Student: What is the target?

Tutor: It is subunit IIA of a PTS lactose/cellobiose transporter from Bacillota. The site is a mostly helical surface with both hydrophobic and charged side chains.

Student: The target sequence is MEGLELICFEMIAANGSARSYFMEAIAAAKDGDFTEAAALMEEGEKMLEEGHHAHGNLLSQEAGGDKVKVDLLLIHAEDQMMSAETFRIMAGEIIEIYSRLK

And the starting 93-residue minibinder, our first baseline, is QNNVRAFLEFFERIAAKIGDRRARRRLRNAAADLAGYLQFLKRFGGDDPASVRSLLKSFLRYLRSLVASAGDDSELLSWSEEELADQMYDFVF

Predicted structure:
Amino acid sequence: MEGLELICFEMIAANGSARSYFMEAIAAAKDGDFTEAAALMEEGEKMLEEGHHAHGNLLSQEAGGDKVKVDLLLIHAEDQMMSAETFRIMAGEIIEIYSRLK
Amino acid sequence: QNNVRAFLEFFERIAAKIGDRRARRRLRNAAADLAGYLQFLKRFGGDDPASVRSLLKSFLRYLRSLVASAGDDSELLSWSEEELADQMYDFVF
């Protein structure tokens, strides 16, 4: 599997993995394990970097003059990237909240 | 909705047999995304069965590639993209 479809699936898989790490980080913080929460956040950020790298292949294709055709799969891949970025931010805030609870 | 749960359990059983943690997580989350995306398409984009089935086959082909790249256990590849896509379509739509 090559081309735009592969890029979209790579984005979906990487960003989905990132969200999964962020959710596990929240669960670790909920259990009071802030060392594990920080480690899981770091793993999730590595997955975001992979998703960003896959997205960069679209940018390179457009810069090379080949317009990317927009379809529902591409829109889905893009919205999963934004979802994962939002989860990173919100997970960080939720972990901070748990660190302040008595 | 029990209709997608069987497919998530199917891919969970495959994922559980993958030793590499990163590959296992990637498969689990890609399979979960497929399930959620089917529900989205049912609500907003299910007007063209042939196009939806084609997308399902492509997505399942990608899931197969994740399994194949994770190890040499050919038993984990004993399923057909086309048959599973048809079953998933019929369960959701």
């Amino acid at each position: 599997m090559e081309g735009l479809e592969l890029i979209c699936f790579e984005m979906i898989a990487a960003n989905g993995s990132a969200r999964s790490y962020f959710m596990e980080a929240i669960a670790a913080a909920k259990d009071g394990d802030f060392t594990e929460a920080a480690a899981l956040m770091e793993e999730g950020e590595k997955m975001l970097e992979e998703g960003h790298h896959a997205h960069g292949n679209l940018l390179s294709q457009e810069a090379g003059g080949d317009k990317v055709k927009v379809d529902l799969l591409l829109i889905h891949a893009e919205d999963q990237m934004m979802s994962a970025e939002t989860f990173r931010i919100m997970a960080g805030e939720i972990i901070e909240i748990y660190s302040r609870l008595k | 909705q029990n209709n997608v749960r069987a497919f998530l359990e199917f891919f969970e059983r495959i994922a559980a047999k993958i030793g590499d943690r990163r590959a296992r997580r990637r498969l689990r989350n890609a399979a979960a995304d497929l399930a959620g995306y089917l529900q989205f398409l049912k609500r907003f984009g299910g007007d063209d069965p042939a196009s939806v089935r084609s997308l399902l086959k492509s997505f399942l082909r990608y899931l197969r590639s994740l399994v194949a790249s994770a190890g040499d256990d050919s038993e984990l590849l004993s399923w057909s993209e086309e048959e599973l896509a048809d079953q998933m379509y019929d369960f959701v739509f």

How do they meet?

Tutor: Binder helices 2 and 3 face the target. All structures and binding effects here are model predictions, so experiments could tell a different story.

Student: What does R26N/D33S/L55Y do to the binder?

Tutor: Predicted affinity falls sharply. In the baseline, R26 forms a salt bridge with target E50, D33 hydrogen-bonds to target H76, and L55 rests on target L73. The mutant cannot be placed reliably, so its contacts are unknown and no single edit can be blamed.

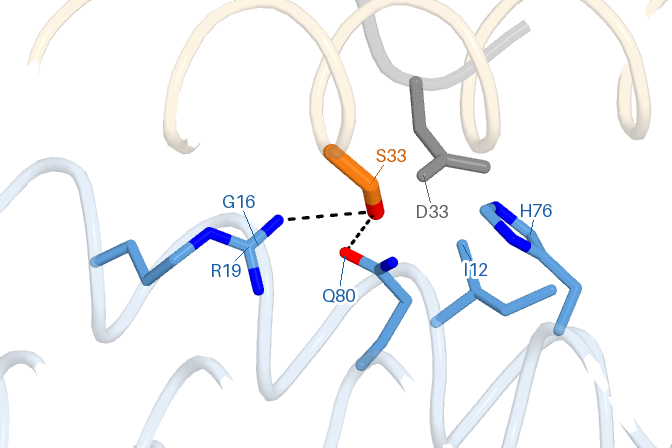
D33S near target I12, R19 and H76, with the old side chain gray, the new one orange and target residues blue. In every panel, a dashed line is a polar contact in that particular model; only those that persist from model to model count as bonds in the text.

Student: What about R25H/N29Y/F59R?

Tutor: It is predicted to be strongly deleterious, again with no trustworthy binding position. Binder R25 normally hydrogen-bonds to target S20 and Y21 and pairs with E24. Binder N29 lies against target G16, and F59 against target F9. Shorter reach, added bulk or a charge beside a hydrophobic ring could each contribute.

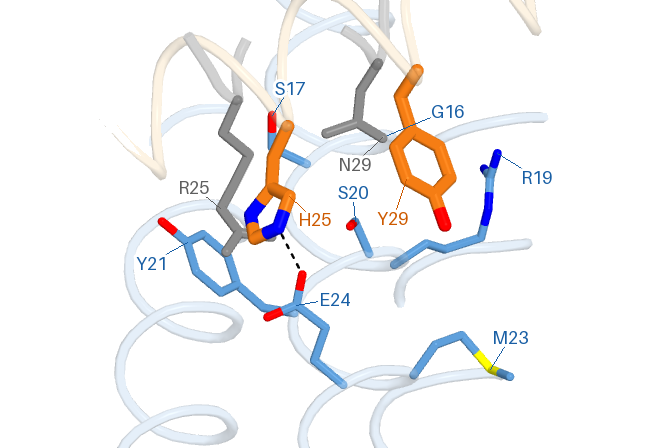
R25H and N29Y near target G16, S20, Y21 and E24.

Student: And F59Y/R61A/Y62L?

Tutor: Predicted affinity drops steeply, and the docking is uncertain. Binder R61 only grazes the target, but F59 and Y62 both meet target F9, with Y62 also covering M1, L6 and A13. Disturbing that aromatic cluster is a plausible cause.

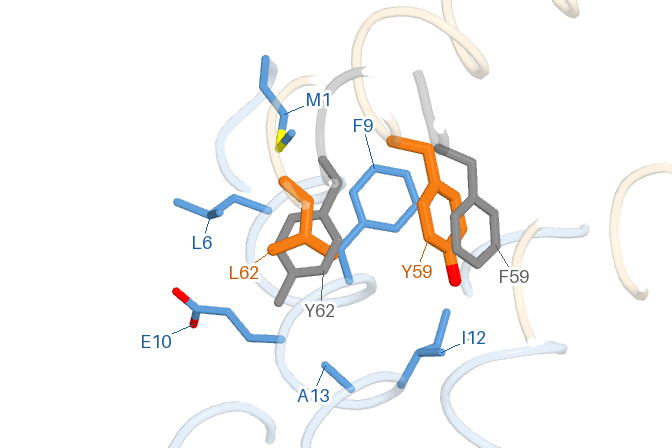
Y62L and F59Y near target L6, F9 and A13.

Student: What happens with R26K alone?

Tutor: Predicted affinity rises greatly, making this the baseline. Like arginine, lysine touches target A13 and forms a salt bridge with E50, so its own contacts don't explain the gain. Elsewhere, binder N29 gains a hydrogen bond to target S20 and A30 meets target A13, while Y62 leaves target M1. The slimmer side chain may let helix 2 settle better.

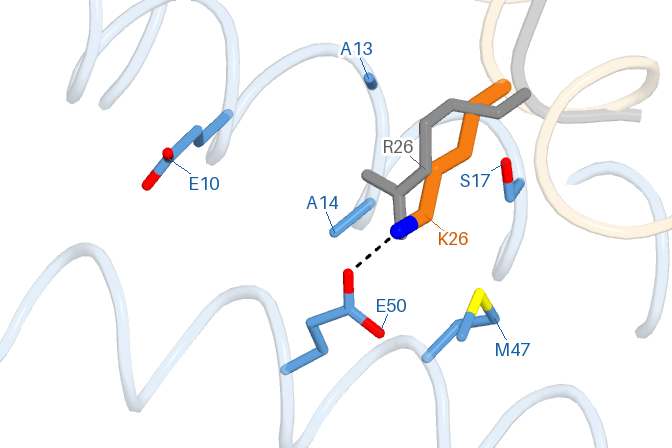
R26K near target A13, M47 and E50.

Student: And K26N at the same position?

Tutor: It is predicted to be very harmful. Short, neutral asparagine loses the bridge to target E50 and only brushes A13 and S17. Binder R25 also loses its hydrogen bond to target S20. This position appears to need both reach and positive charge.

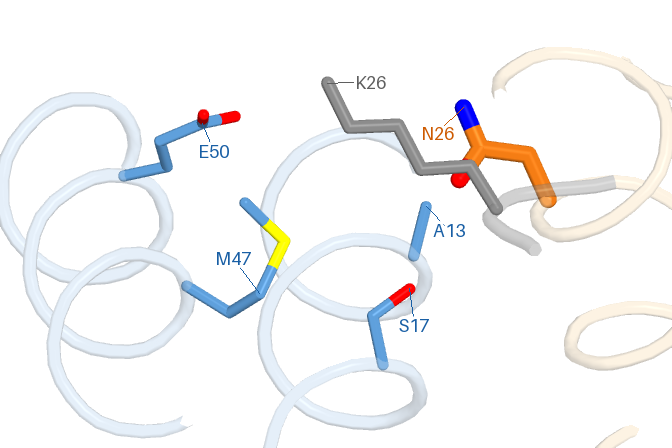
K26N near target A13, S17 and E50.

Student: How does Y37F/S51Y/Y62F fare?

Tutor: It is predicted to be beneficial and becomes the baseline. Binder F37 keeps contact with target L72, L73 and H76 but gives up tyrosine's hydrogen bond to the L73 backbone. Binder Y51 now bonds to that backbone, where serine had no steady contact. Binder F62 stays on target F9, E10 and A13 and adds L6. Phenylalanine plausibly suits these largely hydrophobic patches, but the edits share the credit.

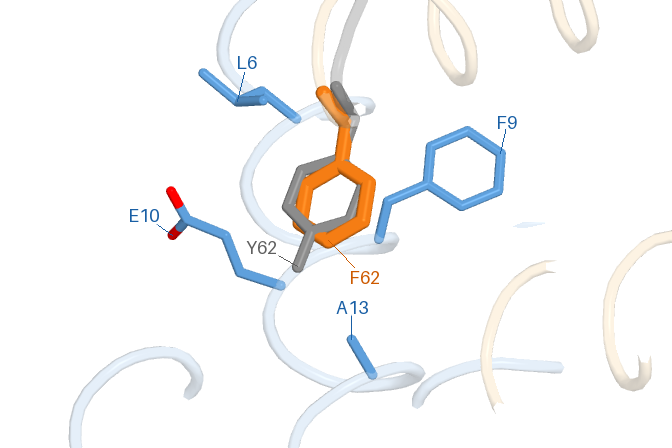
Y62F near target L6, F9, E10 and A13.

Student: What does N29L do?

Tutor: Predicted affinity falls. Leucine lies against target G16, S17 and S20 but loses asparagine's hydrogen bond to S20. Since glycine lets the helices approach closely, a bulky hydrophobic side chain may fit poorly here.

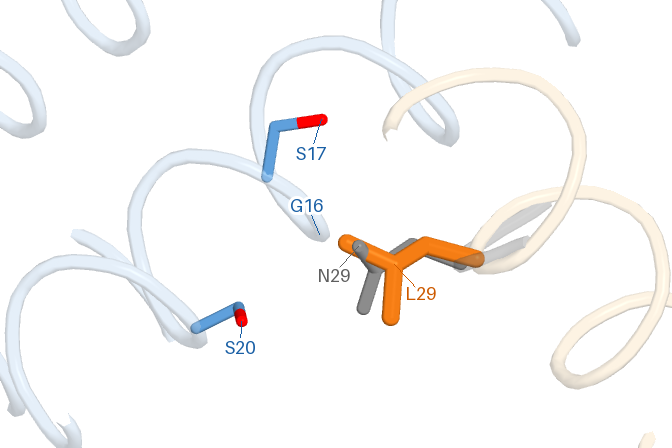
N29L near target G16, S17 and S20.

Student: What about F37S?

Tutor: That edit is predicted to be highly deleterious. The ring covered target L72, L73 and H76, whereas serine scarcely reaches H76. Binder L41 also leaves target L72, and Y51 loses its backbone hydrogen bond. The ring seems to hold this end of the interface together.

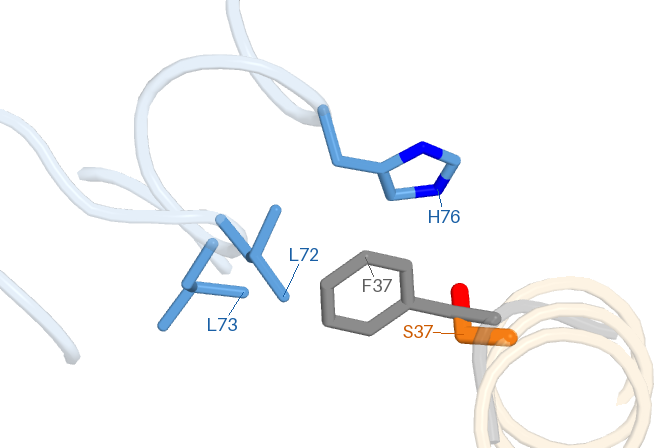
F37S near target L72, L73 and H76.

Student: And R22Y/D33Y/S58Y?

Tutor: Predicted affinity falls a long way. Binder Y22 trades a salt bridge with target E43 for a hydrogen bond. Binder Y33 still bonds to target H76, while Y58 touches target E5 without serine's hydrogen bond. Binder N29 and Y51 lose their hydrogen bonds too, so the added rings may displace their neighbours.

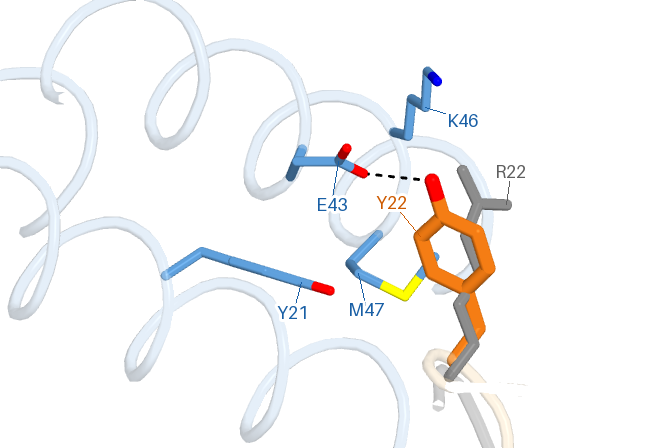
R22Y near target E43, K46 and M47.

Student: What does Q87M change?

Tutor: It is predicted to be neutral. This position is on binder helix 4, and neither side chain makes steady contact with the target. The baseline keeps Q87.

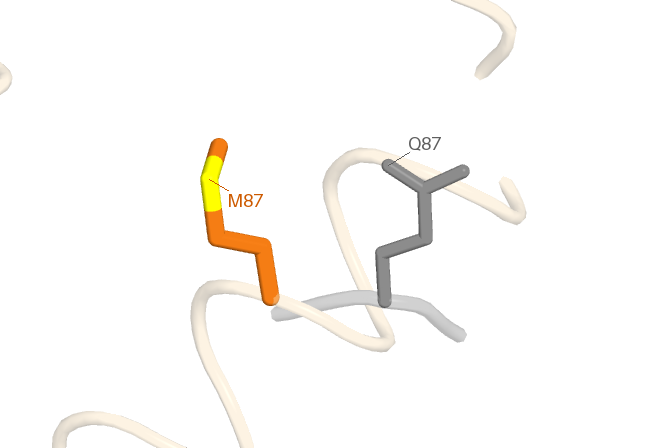
Q87M, with no target residue close enough to be drawn.

Student: How about D33L?

Tutor: Predicted affinity declines sharply. Leucine touches target I12 and Q80, but only its backbone can hydrogen-bond to H76. Binder Y51 and S54 also lose hydrogen bonds, to target L73 and E5 respectively. Although similar in size to aspartate, leucine lacks the carboxylate that seems to suit this spot.

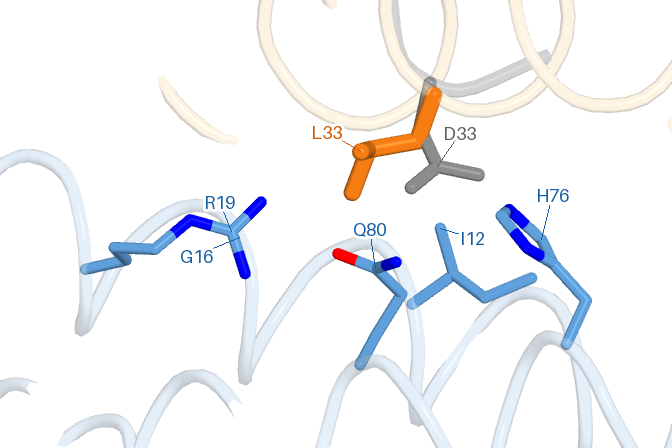
D33L near target I12, H76 and Q80.

Student: And D33N/L34A/L41V?

Tutor: The combination is predicted to be very harmful. Binder N33 hydrogen-bonds to target H76 and Q80, but A34 loses leucine's contact with target F9, and V41 hardly reaches target L72. Either the thinner hydrophobic packing or the missing negative charge could be responsible.

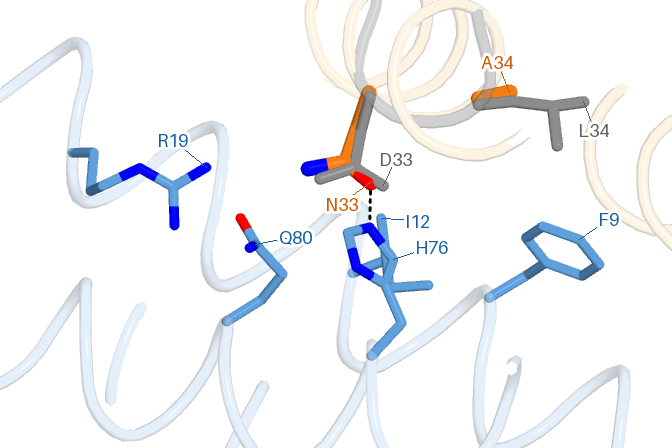
D33N and L34A near target F9, H76 and Q80.

Student: What comes of N29A/L34F/S54H?

Tutor: Predicted affinity rises, and this mutant becomes the baseline. Binder A29 stays against target G16 without the bond to S20, so that bond appears dispensable. Binder F34 puts a ring against target F9. Binder H54 keeps a hydrogen bond to target E5 and also rests against it, while S58 loses its own bond there. A snugger fit is plausible, though no edit is isolated.

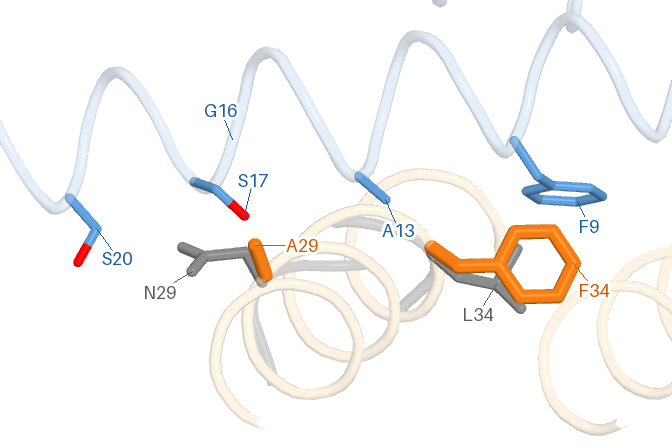
N29A and L34F near target F9, G16 and S20.

Student: What about R21H/A29G/F34P?

Tutor: It is predicted to be strongly deleterious. Binder H21 gains a hydrogen bond to target Y21, but R25 loses its own. Binder G29 only skims the surface around target G16, and P34 loses the contact with target F9. Glycine and proline both tend to destabilize helices, so helix 2 may also suffer.

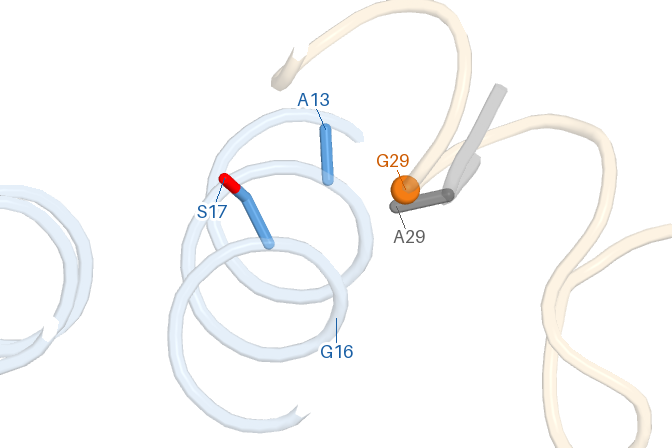
A29G near target A13, G16 and S17.

Student: And R22N?

Tutor: This edit is predicted to be harmless, with no gain either. In this baseline, binder R22 only grazes target E43, K46 and M47, and asparagine just brushes target Y21. Little seems to be at stake, and R22 stays.

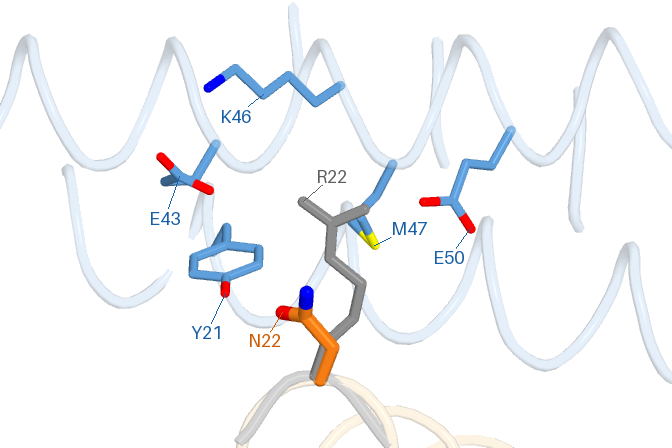
R22N near target Y21, E43, K46 and M47.

Student: How does R22M/D33Q/H54R do?

Tutor: Predicted affinity goes down. Binder M22 meets target M47, and R54 forms a salt bridge with target E5. However, the longer Q33 hydrogen-bonds to target R19 instead of H76. Leaving H76 may outweigh the new contacts, though the edits cannot be separated.

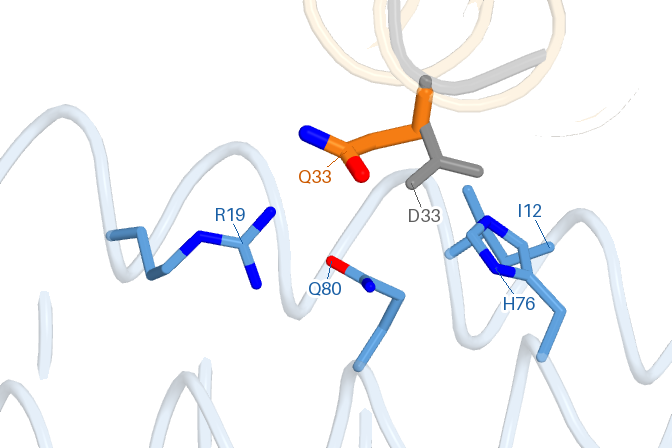
D33Q near target I12, R19 and H76.

Student: What about R25K/D33E/Y51R?

Tutor: Predicted affinity falls steeply. Binder K25 keeps its links to target S20 and E24 but loses the hydrogen bond to Y21. Binder E33 leaves target H76 for a salt bridge with R19. Binder R51 has no steady contact, whereas tyrosine in this baseline bonds to target D71. Keeping the charges at 25 and 33 is apparently not enough to protect the interface.

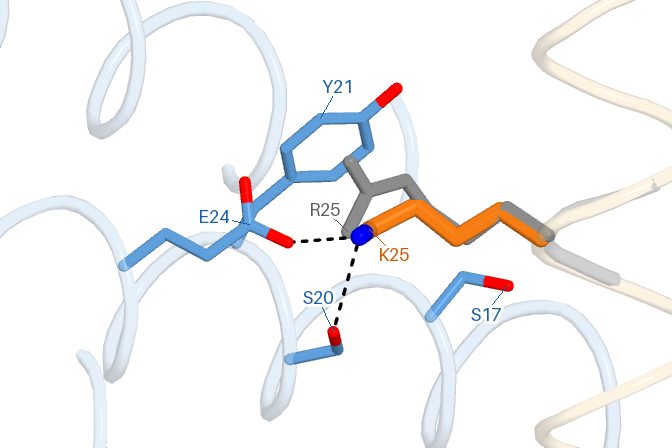
R25K near target S17, S20, Y21 and E24.

Student: And A6K/H54S/Q87E?

Tutor: It is predicted to be neutral, so the baseline stands. Binder positions 6 and 87 make no steady target contact before or after. Binder S54 barely reaches target E5, but S58 regains its hydrogen bond to E5, perhaps compensating for the lost histidine.

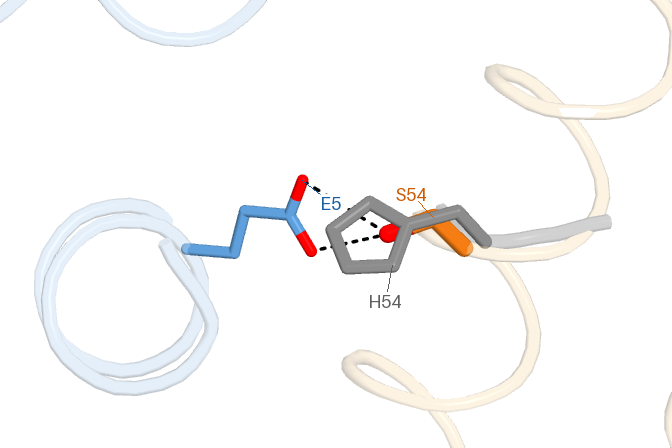
H54S near target E5.

Student: Which design is best overall?

Tutor: The one carrying R26K/N29A/L34F/Y37F/S51Y/S54H/Y62F. Its predicted affinity is far above that of the start, and its interface is modelled with confidence. Its sequence is QNNVRAFLEFFERIAAKIGDRRARRKLRAAAADFAGFLQFLKRFGGDDPAYVRHLLKSFLRFLRSLVASAGDDSELLSWSEEELADQMYDFVF

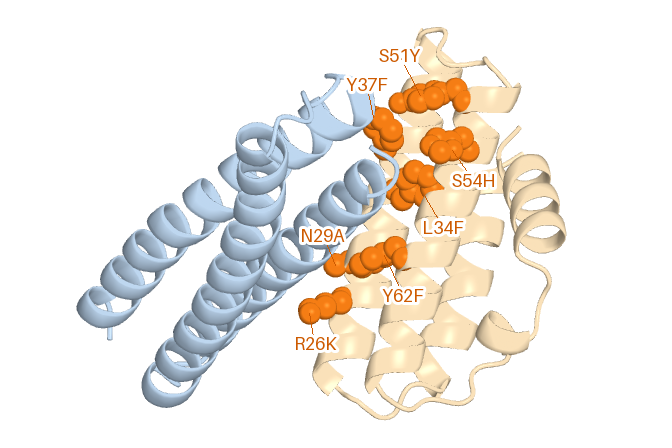
The final complex, with the target pale blue, the binder pale orange and side chains that differ from the start as orange spheres.

Student: So what does this target want from a binder?

Tutor: On binder helix 2, the predictions favor lysine at 26 to reach target E50, a short carboxylate at 33 for target H76, and a ring at 37 over target L72, L73 and H76. Single edits support each of these. They also favor a small residue at 29, opposite target G16.

With evidence only from combined edits, they favor arginine at 25 for target S20, Y21 and E24, phenylalanines at 34, 59 and 62 around target F9, and leucines at 41 and 55 against target L72 and L73. Tyrosine at 51 supplies a hydrogen bond near target D71, and a donor at 54 or 58 serves target E5. Binder positions 6, 22 and 87 appear tolerant.

The predictions argue against shortening and neutralizing 26, shrinking 37, adding bulk at 29 or replacing D33, and probably against putting glycine or proline in helix 2.